A binder for this face of the target has to solve two problems at once. The surface is built largely from β-strands, whose exposed backbone offers hydrogen bonds. Around that backbone lie nonpolar side chains (Leu31, Leu49, Ile51, Ile79, Val138), the aromatic ring of Tyr39, and scattered charges: Asp36 and Glu52 are acidic, while Arg41, Arg48 and Lys141 are basic. The target is ureidoglycolate lyase from Paracoccus, which may be represented here by a single domain.

Target sequence: MPGTNEMAKMAYDLVAELLSVERCSGYCDLLAQQGDTAYSRDPRENARLVIEIISAPPADPADAIFRMERHPTSAQAFIPLDDGDYLIVMCRSDAGDRPDLQDLRALIVPSNTAIQYRPGIWHVPMQTVSDPGRFCVVTNKAGTPDDCEWAETEPFTVHPKPYLKRA

The binder was a 69-residue miniprotein with five strands.

Starting binder sequence: MSEEDYSDDLKIRVRREDGDNPNTLRLEFVDDDGDIYYDITVDKENFVITAYVNEDGDEVTVRSEEEEE

The two are predicted to dock like this:
């Protein structure tokens, strides 16, 4: 297989795709203008719904990603507060309960669309495509280490694909 | 999903009933009976987030940024 780092190229280079309902299915939900989205309450008795404003940096395709996070018991919603497209990178768990890098998805989401990760979905911290952006984030937290799990991964990169025609 | 499995779960109902501000997203977290546990409004134009919790909902914390734990 020709090219740089031939042994790892498929697992380590992703090109982001435009958001679609099909591409999100099984990972996250779109918080659509019309309709209902299932929401699982955090079963921990001491967990509280936390609403936060964060600032997210633009993705840098030159920087390899080598860790992912998840919220094992909580859904996590991201509602963009600025107009730029943003990047979500996510996967399900493998049989060892680690990020399944053969299942990675990278999606470009327009700013008129909010998303909700389902509990336990591995994801990369929020990033935008071009300019920094702010998000309202809704997550259950107990204030304990089990709010958020981190896992190291084999390195991978994600390239936003600015050339896709928007429907 | 059985009735018992669904009794503790909610759904997020996305609303724009207050209508004239296209930059406003309203999220109602409701049970099967339609009781609203959390009612979150996000106003992107004015950068305002409000949240209401009814008597059956757990306490909600609103913060300007995530605290490190």
């Amino acid at each position: 297989m020709p090219g740089t780092n031939e042994m790892a190229k498929m697992a380590y280079d992703l090109v982001a795709e435009l958001l679609s309902v099909e591409r999100c299915s099984g990972y996250c939900d779109l918080l659509a203008q019309q309709g209902d989205t299932a929401y699982s309450r955090d079963p921990r008795e001491n967990a509280r719904l936390v609403i936060e404003i964060i600032s997210a940096p633009p993705a840098d395709p030159a920087d390899a990603i080598f860790r992912m996070e998840r919220h094992p018991t909580s859904a996590q919603a991201f509602i963009p507060l600025d107009d730029g497209d943003y990047l979500i990178v996510m996967c399900r768990s493998d049989a060892g309960d680690r990020p399944d890098l053969q299942d990675l998805r990278a999606l470009i989401v327009p700013s008129n669309t909010a998303i909700q990760y389902r509990p336990g979905i591995w994801h990369v911290p929020m990033q935008t495509v071009s300019d920094p952006g702010r998000f309202c984030v809704v997550t259950n937290k107990a204030g304990t280490p089990d709010d958020c799990e981190w896992a190291e991964t084999e390195p991978f990169t994600v390239h936003p694909k600015p050339y896709l025609k928007r429907a | 999903m059985s009735e018992e499995d669904y009794s503790d779960d909610l759904k997020i109902r996305v609303r724009r009933e207050d209508g004239d501000n296209p930059n406003t997203l309203r999220l109602e977290f409701v049970d099967d009976d339609g009781d609203i546990y959390y009612d979150i409004t996000v106003d992107k134009e004015n950068f305002v987030i409000t949240a209401y919790v009814n008597e059956d909902g757990d306490e909600v914390t609103v913060r300007s940024e995530e605290e490190e734990e």

In the starting model, binder strand 1 paired with the target backbone through Leu10, Ile12 and Val14, and strand 5 did so through Thr61 and Arg63. Strands 2, 3 and 4 supplied mostly nonpolar side chains between them. All structures and outcomes described here were computed, not measured, and experiments might disagree with them. Each mutant was compared with the reference, the best design up to that point.

A note on V14L + V60P, in strand 1 and the loop before strand 5: predicted binding stayed put, so the reference was kept. Val14 had packed on target Leu31 and Gln33 and made a backbone hydrogen bond with Gly35; Leu14 kept only the Leu31 contact. Pro60 still packed on target Leu49 and Ile51, as Val60 had. Both replacements stayed nonpolar, which may be why little changed.

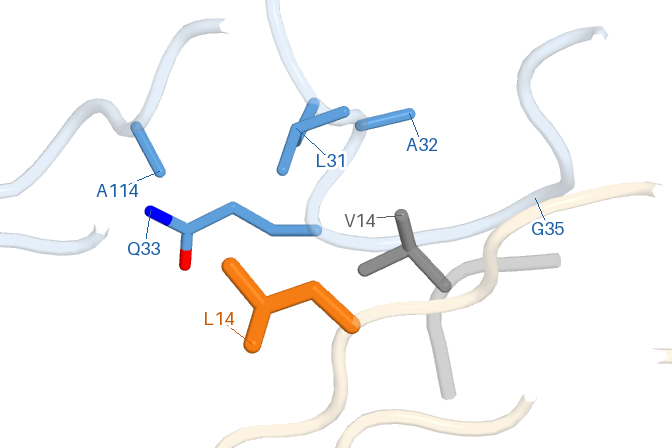
V14L beside target residues Leu31, Ala32, Gln33, Gly35 and Ala114, with the old side chain in gray, the new one in orange and the target in blue. Each close-up shows one of several predicted models, with close polar atoms joined by dashes; only those that persist from model to model count as bonds in the text.

Edited by L10S + I12L + F29L, the binder was expected to bind far less strongly, and the reference stood. Leu10 had packed on target Tyr39 and Arg41; Ser10 kept the backbone pairing with Tyr39 but packed only on Arg41. Leu12 and Leu29 retained the listed contacts of Ile12 and Phe29. The small, polar serine probably filled the nonpolar site by Tyr39 less well, though the three substitutions were not separated.

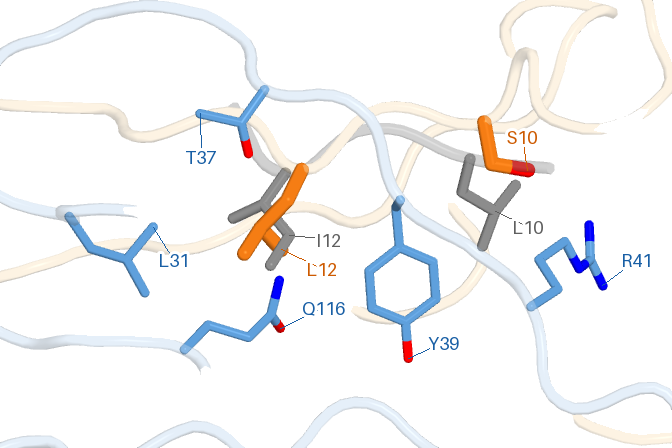
I12L and L10S with target residues Leu31, Thr37, Tyr39, Arg41 and Gln116.

Judged against the reference, the L10I + V62A mutant's predicted hold on the target was much looser, and it was not adopted. Ile10 reproduced every contact of Leu10. In strand 5, Val62 had packed on target Ile51, whereas Ala62 made no steady contact. Alanine's smaller side chain plausibly left that spot underfilled, but a cost from Ile10 could not be excluded.

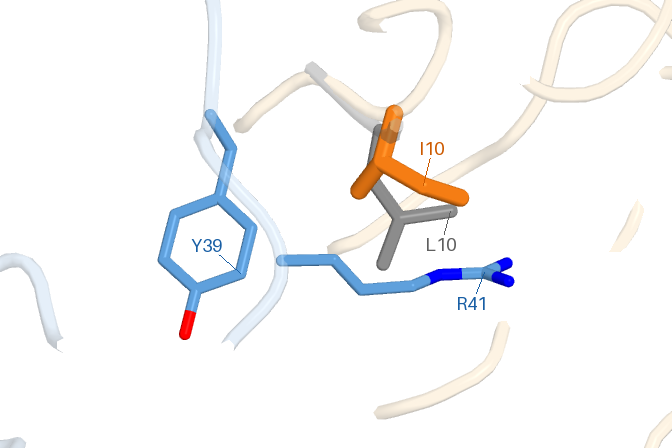
L10I with target residues Tyr39 and Arg41.

A note on L27I + E45K + T61V: predicted binding went up, and all three substitutions were carried into the new reference. Ile27, in strand 2, packed on target Ile79 just as Leu27 had. Position 45, in a loop, made no steady contact before or after. Val61 preserved the strand 5 backbone pairing with target Leu49 and Ile51 and added packing on Val50. A nonpolar side chain may suit Val50 better than threonine's hydroxyl, but the gain belonged to the set.

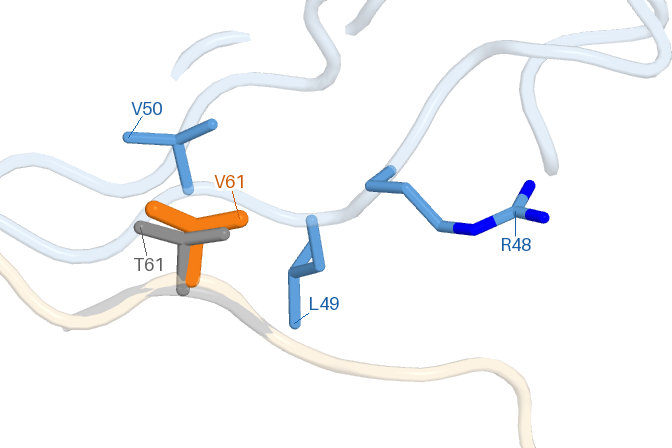
T61V with target residues Arg48, Leu49 and Val50.

With D9M + V61T, the binder was predicted to bind less strongly, and the reference remained. Asp9, in the loop before strand 1, had lain near target Tyr39, Ser40 and Arg41; Met9 lay near Ala38 and Tyr39 instead. Thr61 showed the same contacts as Val61. Losing a negative charge close to Arg41 may have hurt, as may the return of a polar group beside Val50.

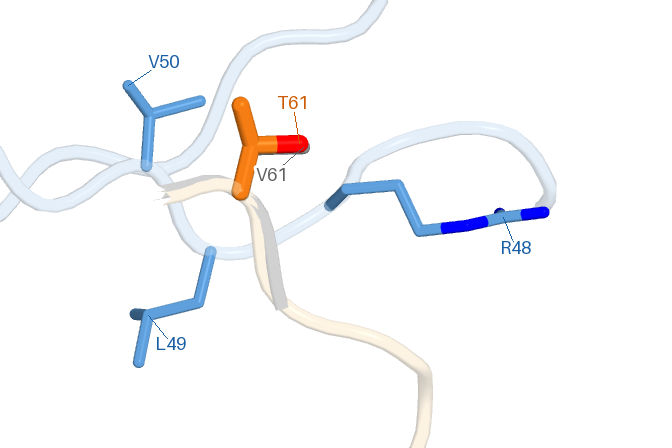
V61T with target residues Arg48, Leu49 and Val50.

Judged against the reference, the R13K + F29W + V61L mutant had a much looser predicted hold, and none of its changes was kept. Lys13 maintained the salt bridge of Arg13 with target Asp36, and Leu61 maintained the contacts of Val61. Phe29 had packed on target Tyr39, Leu49 and Val138, but Trp29 lost Leu49. The larger tryptophan may have fitted poorly there; the contacts do not settle which change mattered most.

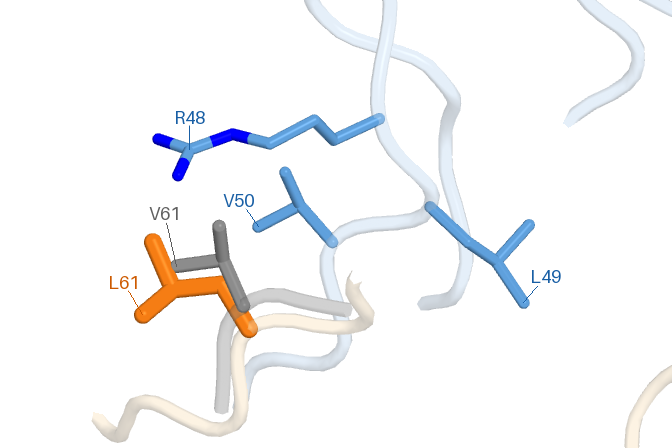
V61L with target residues Arg48, Leu49 and Val50.

A note on L10K + R13Q + V14I, all in strand 1: predicted binding went down sharply, and the reference was retained. Lys10 lost both the backbone pairing with target Tyr39 and the packing there, only grazing Arg41. Gln13 packed on Asp36 and Thr37 but could not replace Arg13's salt bridge. Ile14 gained contacts with Thr37 and Tyr39 while losing Ile79. A likely reason is charge: lysine was brought towards a basic arginine, and Asp36 lost its basic partner.

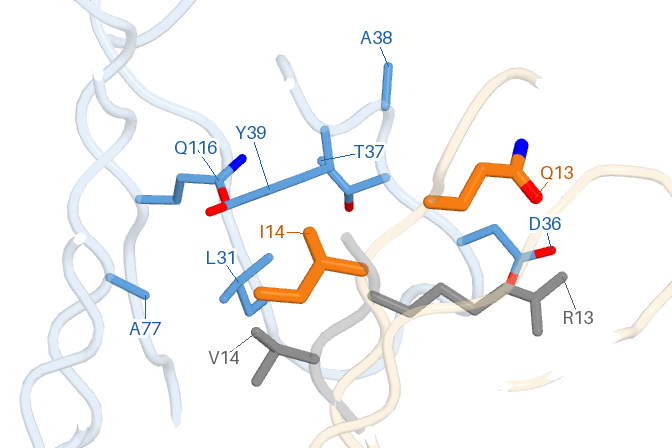
V14I and R13Q with target residues Leu31, Asp36, Thr37, Ala38, Tyr39, Ala77 and Gln116, the old binder laid onto the new pose.

Edited by Y37E + V61I, the binder was expected to bind more strongly, and both substitutions entered the new reference. Tyr37, in strand 3, had packed on target Arg41; Glu37 formed a salt bridge with it. Ile61 kept the backbone pairing with Leu49 and Ile51 and the packing on Val50. The backbone of binder Asp8 also gained a hydrogen bond to Arg41. Opposite charges at Arg41 offer a plausible reason, although Ile61 may have contributed.

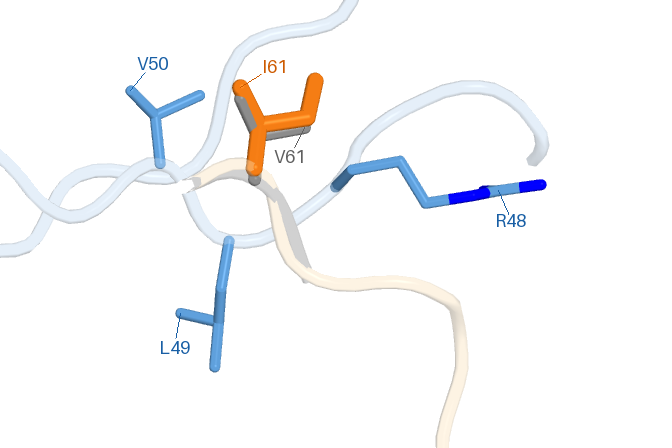
V61I with target residues Arg48, Leu49 and Val50.

Judged against the reference, the L10S + V14L mutant's hold on the target was predicted to be looser, and it was set aside. Ser10 again kept its backbone bond with target Tyr39 but lost the packing on it, and the Asp8 bond to Arg41 disappeared. Leu14 held the same contacts as Val14, with Leu31 and Ile79. Suspicion therefore falls on the loss of nonpolar surface at position 10.

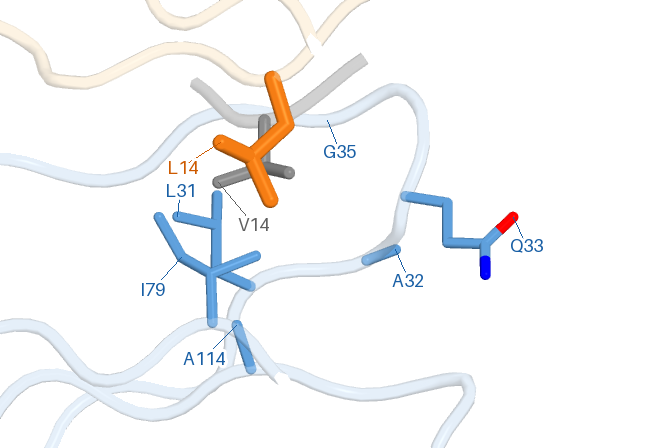
V14L with target residues Leu31, Ala32, Gln33, Gly35, Ile79 and Ala114.

A note on F29L + A51V + E69Q: predicted binding stayed put, and the reference was unchanged. Leu29 still packed on target Tyr39 and Leu49 but gave up Val138. Val51, in strand 4, packed on the target's Ile51, where Ala51 had made no steady contact. Position 69, near the chain end, touched nothing steadily in either form. The loss at 29 and the gain at 51 may have offset each other.

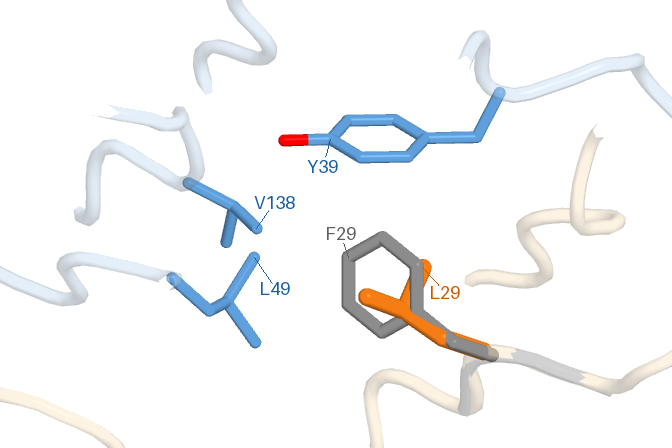
F29L with target residues Tyr39, Leu49 and Val138.

With V60P + E69Q, the binder was predicted to bind just as strongly, so the reference did not change. Pro60 packed on target Leu49 but no longer on Ile51, and Gln69, like Glu69, had no steady contact. Proline is itself nonpolar, which may explain why this loop accepted it.

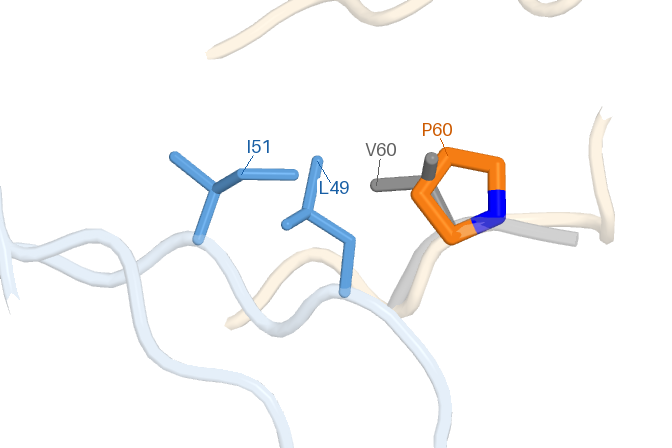
V60P with target residues Leu49 and Ile51.

Judged against the reference, the L10P + V14L + F29Y mutant had a much looser predicted hold, and it was rejected. Pro10 kept the backbone bond with target Tyr39 but lost the packing on its side chain. Leu14 matched Val14. Tyr29 lost Phe29's contact with Val138, perhaps because its hydroxyl was less at home beside a nonpolar residue. The Asp8 bond to Arg41 was lost as well.

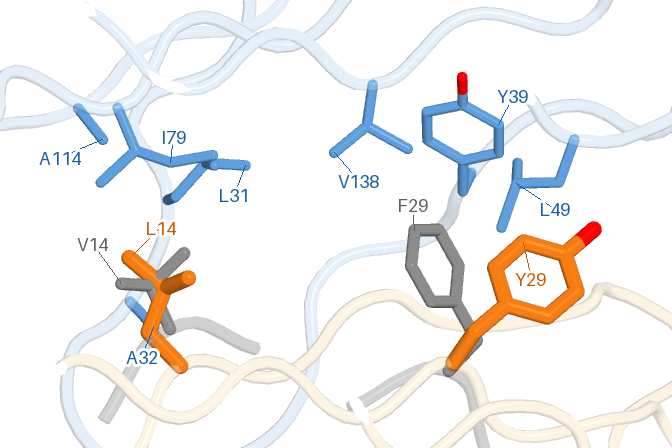
V14L and F29Y with target residues Leu31, Ala32, Tyr39, Leu49, Ile79, Ala114 and Val138.

A note on R13S + F29A: predicted binding went down sharply, and the reference held. Arg13 had paired with target Asp36, and Phe29 had packed on Tyr39, Leu49 and Val138. The mutant's placement on the target was too uncertain for its new contacts to be read. Serine has no charge to offer Asp36 and alanine offers little nonpolar surface, so either change could have contributed.

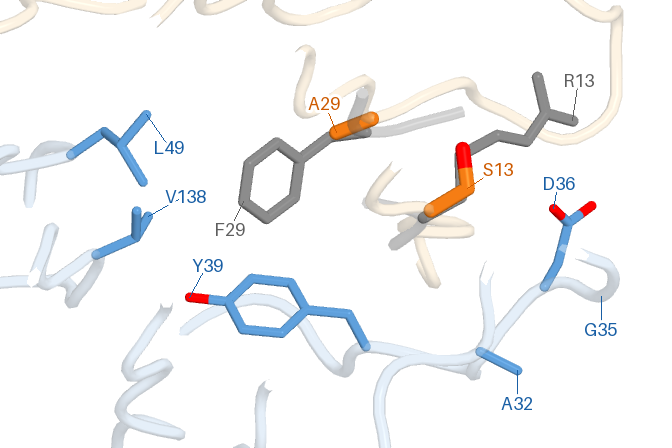
R13S and F29A with target residues Ala32, Gly35, Asp36, Tyr39, Leu49 and Val138.

Edited by Y38E + I40L + I61V, the binder was expected to bind far less strongly, and the reference was kept. In strand 3, Tyr38 had packed on target Leu49 and Ile40 on Ile51; Ile61 had packed on Val50. No dependable arrangement of the mutant emerged, so its contacts explain nothing directly. A charged glutamate facing nonpolar Leu49 is the plainest suspect.

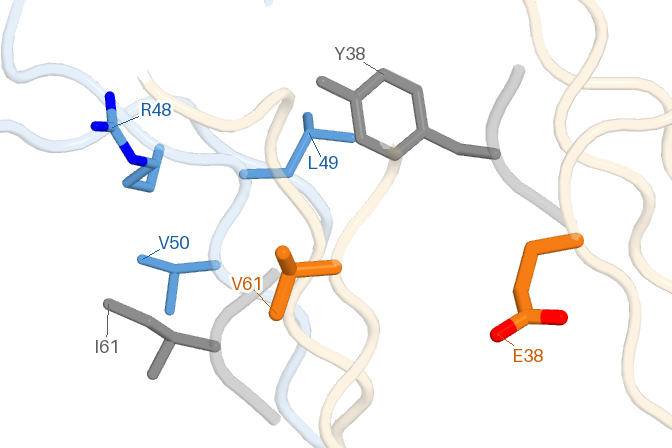
I61V and Y38E with target residues Arg48, Leu49 and Val50, the mutant laid onto the earlier design's pose.

Judged against the reference, the D8E + L10R + R63K mutant's hold was predicted to be looser, and it went no further. Glu8 lost the backbone bond to target Arg41. Arg10 kept the backbone bond with Tyr39 but no longer packed on it, and its positive charge sat close to Arg41. Lys63 kept its pairing with Ile51 and added packing on Glu52. Repulsion between like charges at position 10 may account for part of the loss.

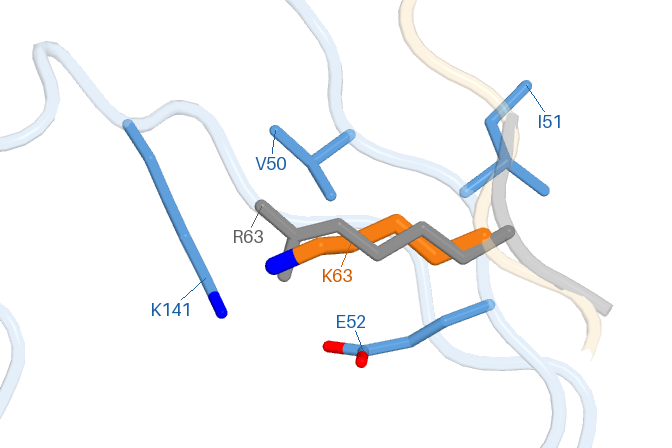
R63K with target residues Val50, Ile51, Glu52 and Lys141.

A note on I12E + I27F + I49F: predicted binding went down sharply, leaving the reference in place. Ile12 had packed on target Leu31, Thr37 and Tyr39, Ile27 on Ile79, and Ile49 on Ile51, Glu52 and Ile53. The model could not settle how this mutant would sit. Glutamate's charge was probably unwelcome near Leu31, and the bulkier phenylalanines may also have fitted badly.

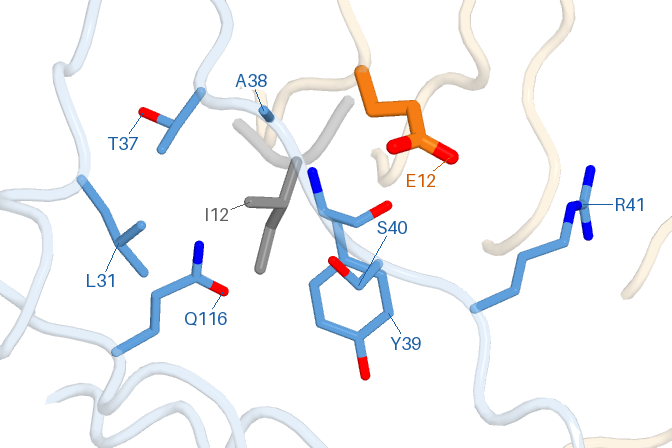
I12E with target residues Leu31, Thr37, Ala38, Tyr39, Ser40, Arg41 and Gln116, the mutant laid onto the earlier design's pose.

With L10N + I12V + K44S, the binder was predicted to bind far less strongly, and the reference survived. Asn10 kept all of Leu10's contacts and added a hydrogen bond to target Arg41. Val12 lost the packing on Leu31. Ser44, in the loop before strand 4, still packed on Leu81, and its backbone bonded to Arg134. The shorter valine may have left space by Leu31, yet the contacts alone do not explain so large a drop.

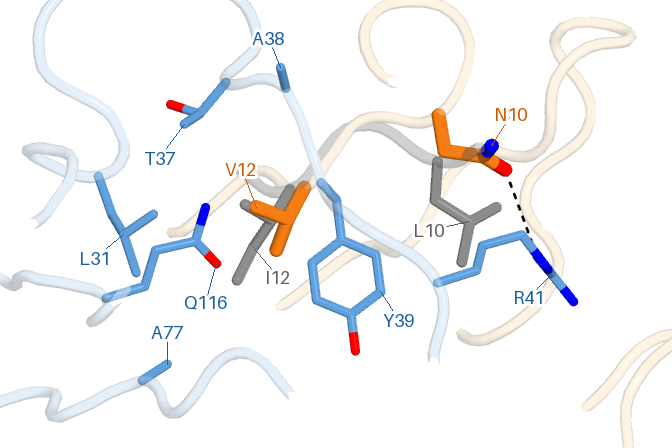
I12V and L10N with target residues Leu31, Thr37, Ala38, Tyr39, Arg41, Ala77 and Gln116.

Judged against the reference, the V14L + V62I mutant's predicted hold was neither firmer nor looser, and the reference stayed as it was. Leu14 packed on target Leu31 and Ile79, as Val14 had, and Ile62 brushed Ile51 much as Val62 had. Both exchanges swapped one nonpolar side chain for another of similar character, which may be why they were tolerated.

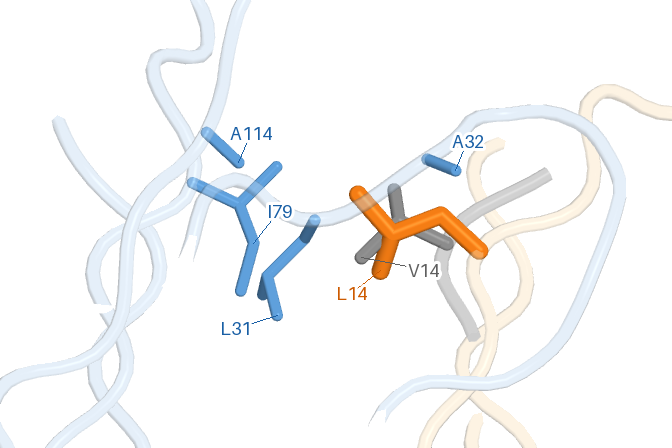
V14L with target residues Leu31, Ala32, Ile79 and Ala114.

The overall best was therefore the Y37E + V61I mutant, which also carried L27I and E45K. It was predicted to bind far better than the starting design.

Final binder sequence: MSEEDYSDDLKIRVRREDGDNPNTLRIEFVDDDGDIEYDITVDKKNFVITAYVNEDGDEVIVRSEEEEE

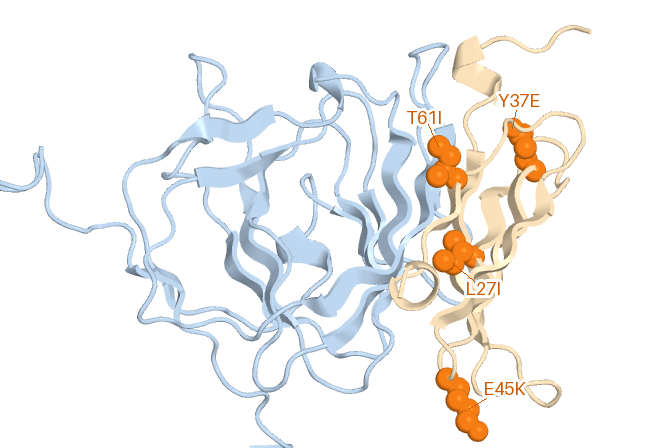
The whole final complex, with the target in pale blue, the binder in pale orange and the side chains that differ from the start shown as orange spheres.

Taken together, the predictions favored a binder that paired its outer strands with the target backbone and matched side chains to what lay opposite. In strand 1, position 10 favored leucine against target Tyr39 and Arg41: every mutant that replaced it fared worse, though always alongside other changes. Position 12 favored isoleucine near Leu31, Thr37 and Tyr39, with the same reservation. Arginine was the safest choice at 13, facing Asp36, while 14 accepted valine or leucine.

In strand 2, a nonpolar side chain suited position 29. Phenylalanine served well and leucine was tolerated in one combination, whereas tryptophan, tyrosine and alanine appeared only in poorer mutants. Isoleucine at 27 accompanied a gain against Ile79. In strand 3, glutamate at 37 suited Arg41, but glutamate at 38, facing Leu49, appeared in a much weaker mutant. In strand 5, valine and then isoleucine at 61 accompanied the gains beside Val50, and position 62 accepted valine or isoleucine. Position 60 tolerated proline.

The changes to avoid, as far as these predictions reach, were added positive charge near Arg41, loss of the basic partner for Asp36, and polar or charged groups set against the nonpolar patches. Because most substitutions were tested in company, these remain preferences to be checked one at a time.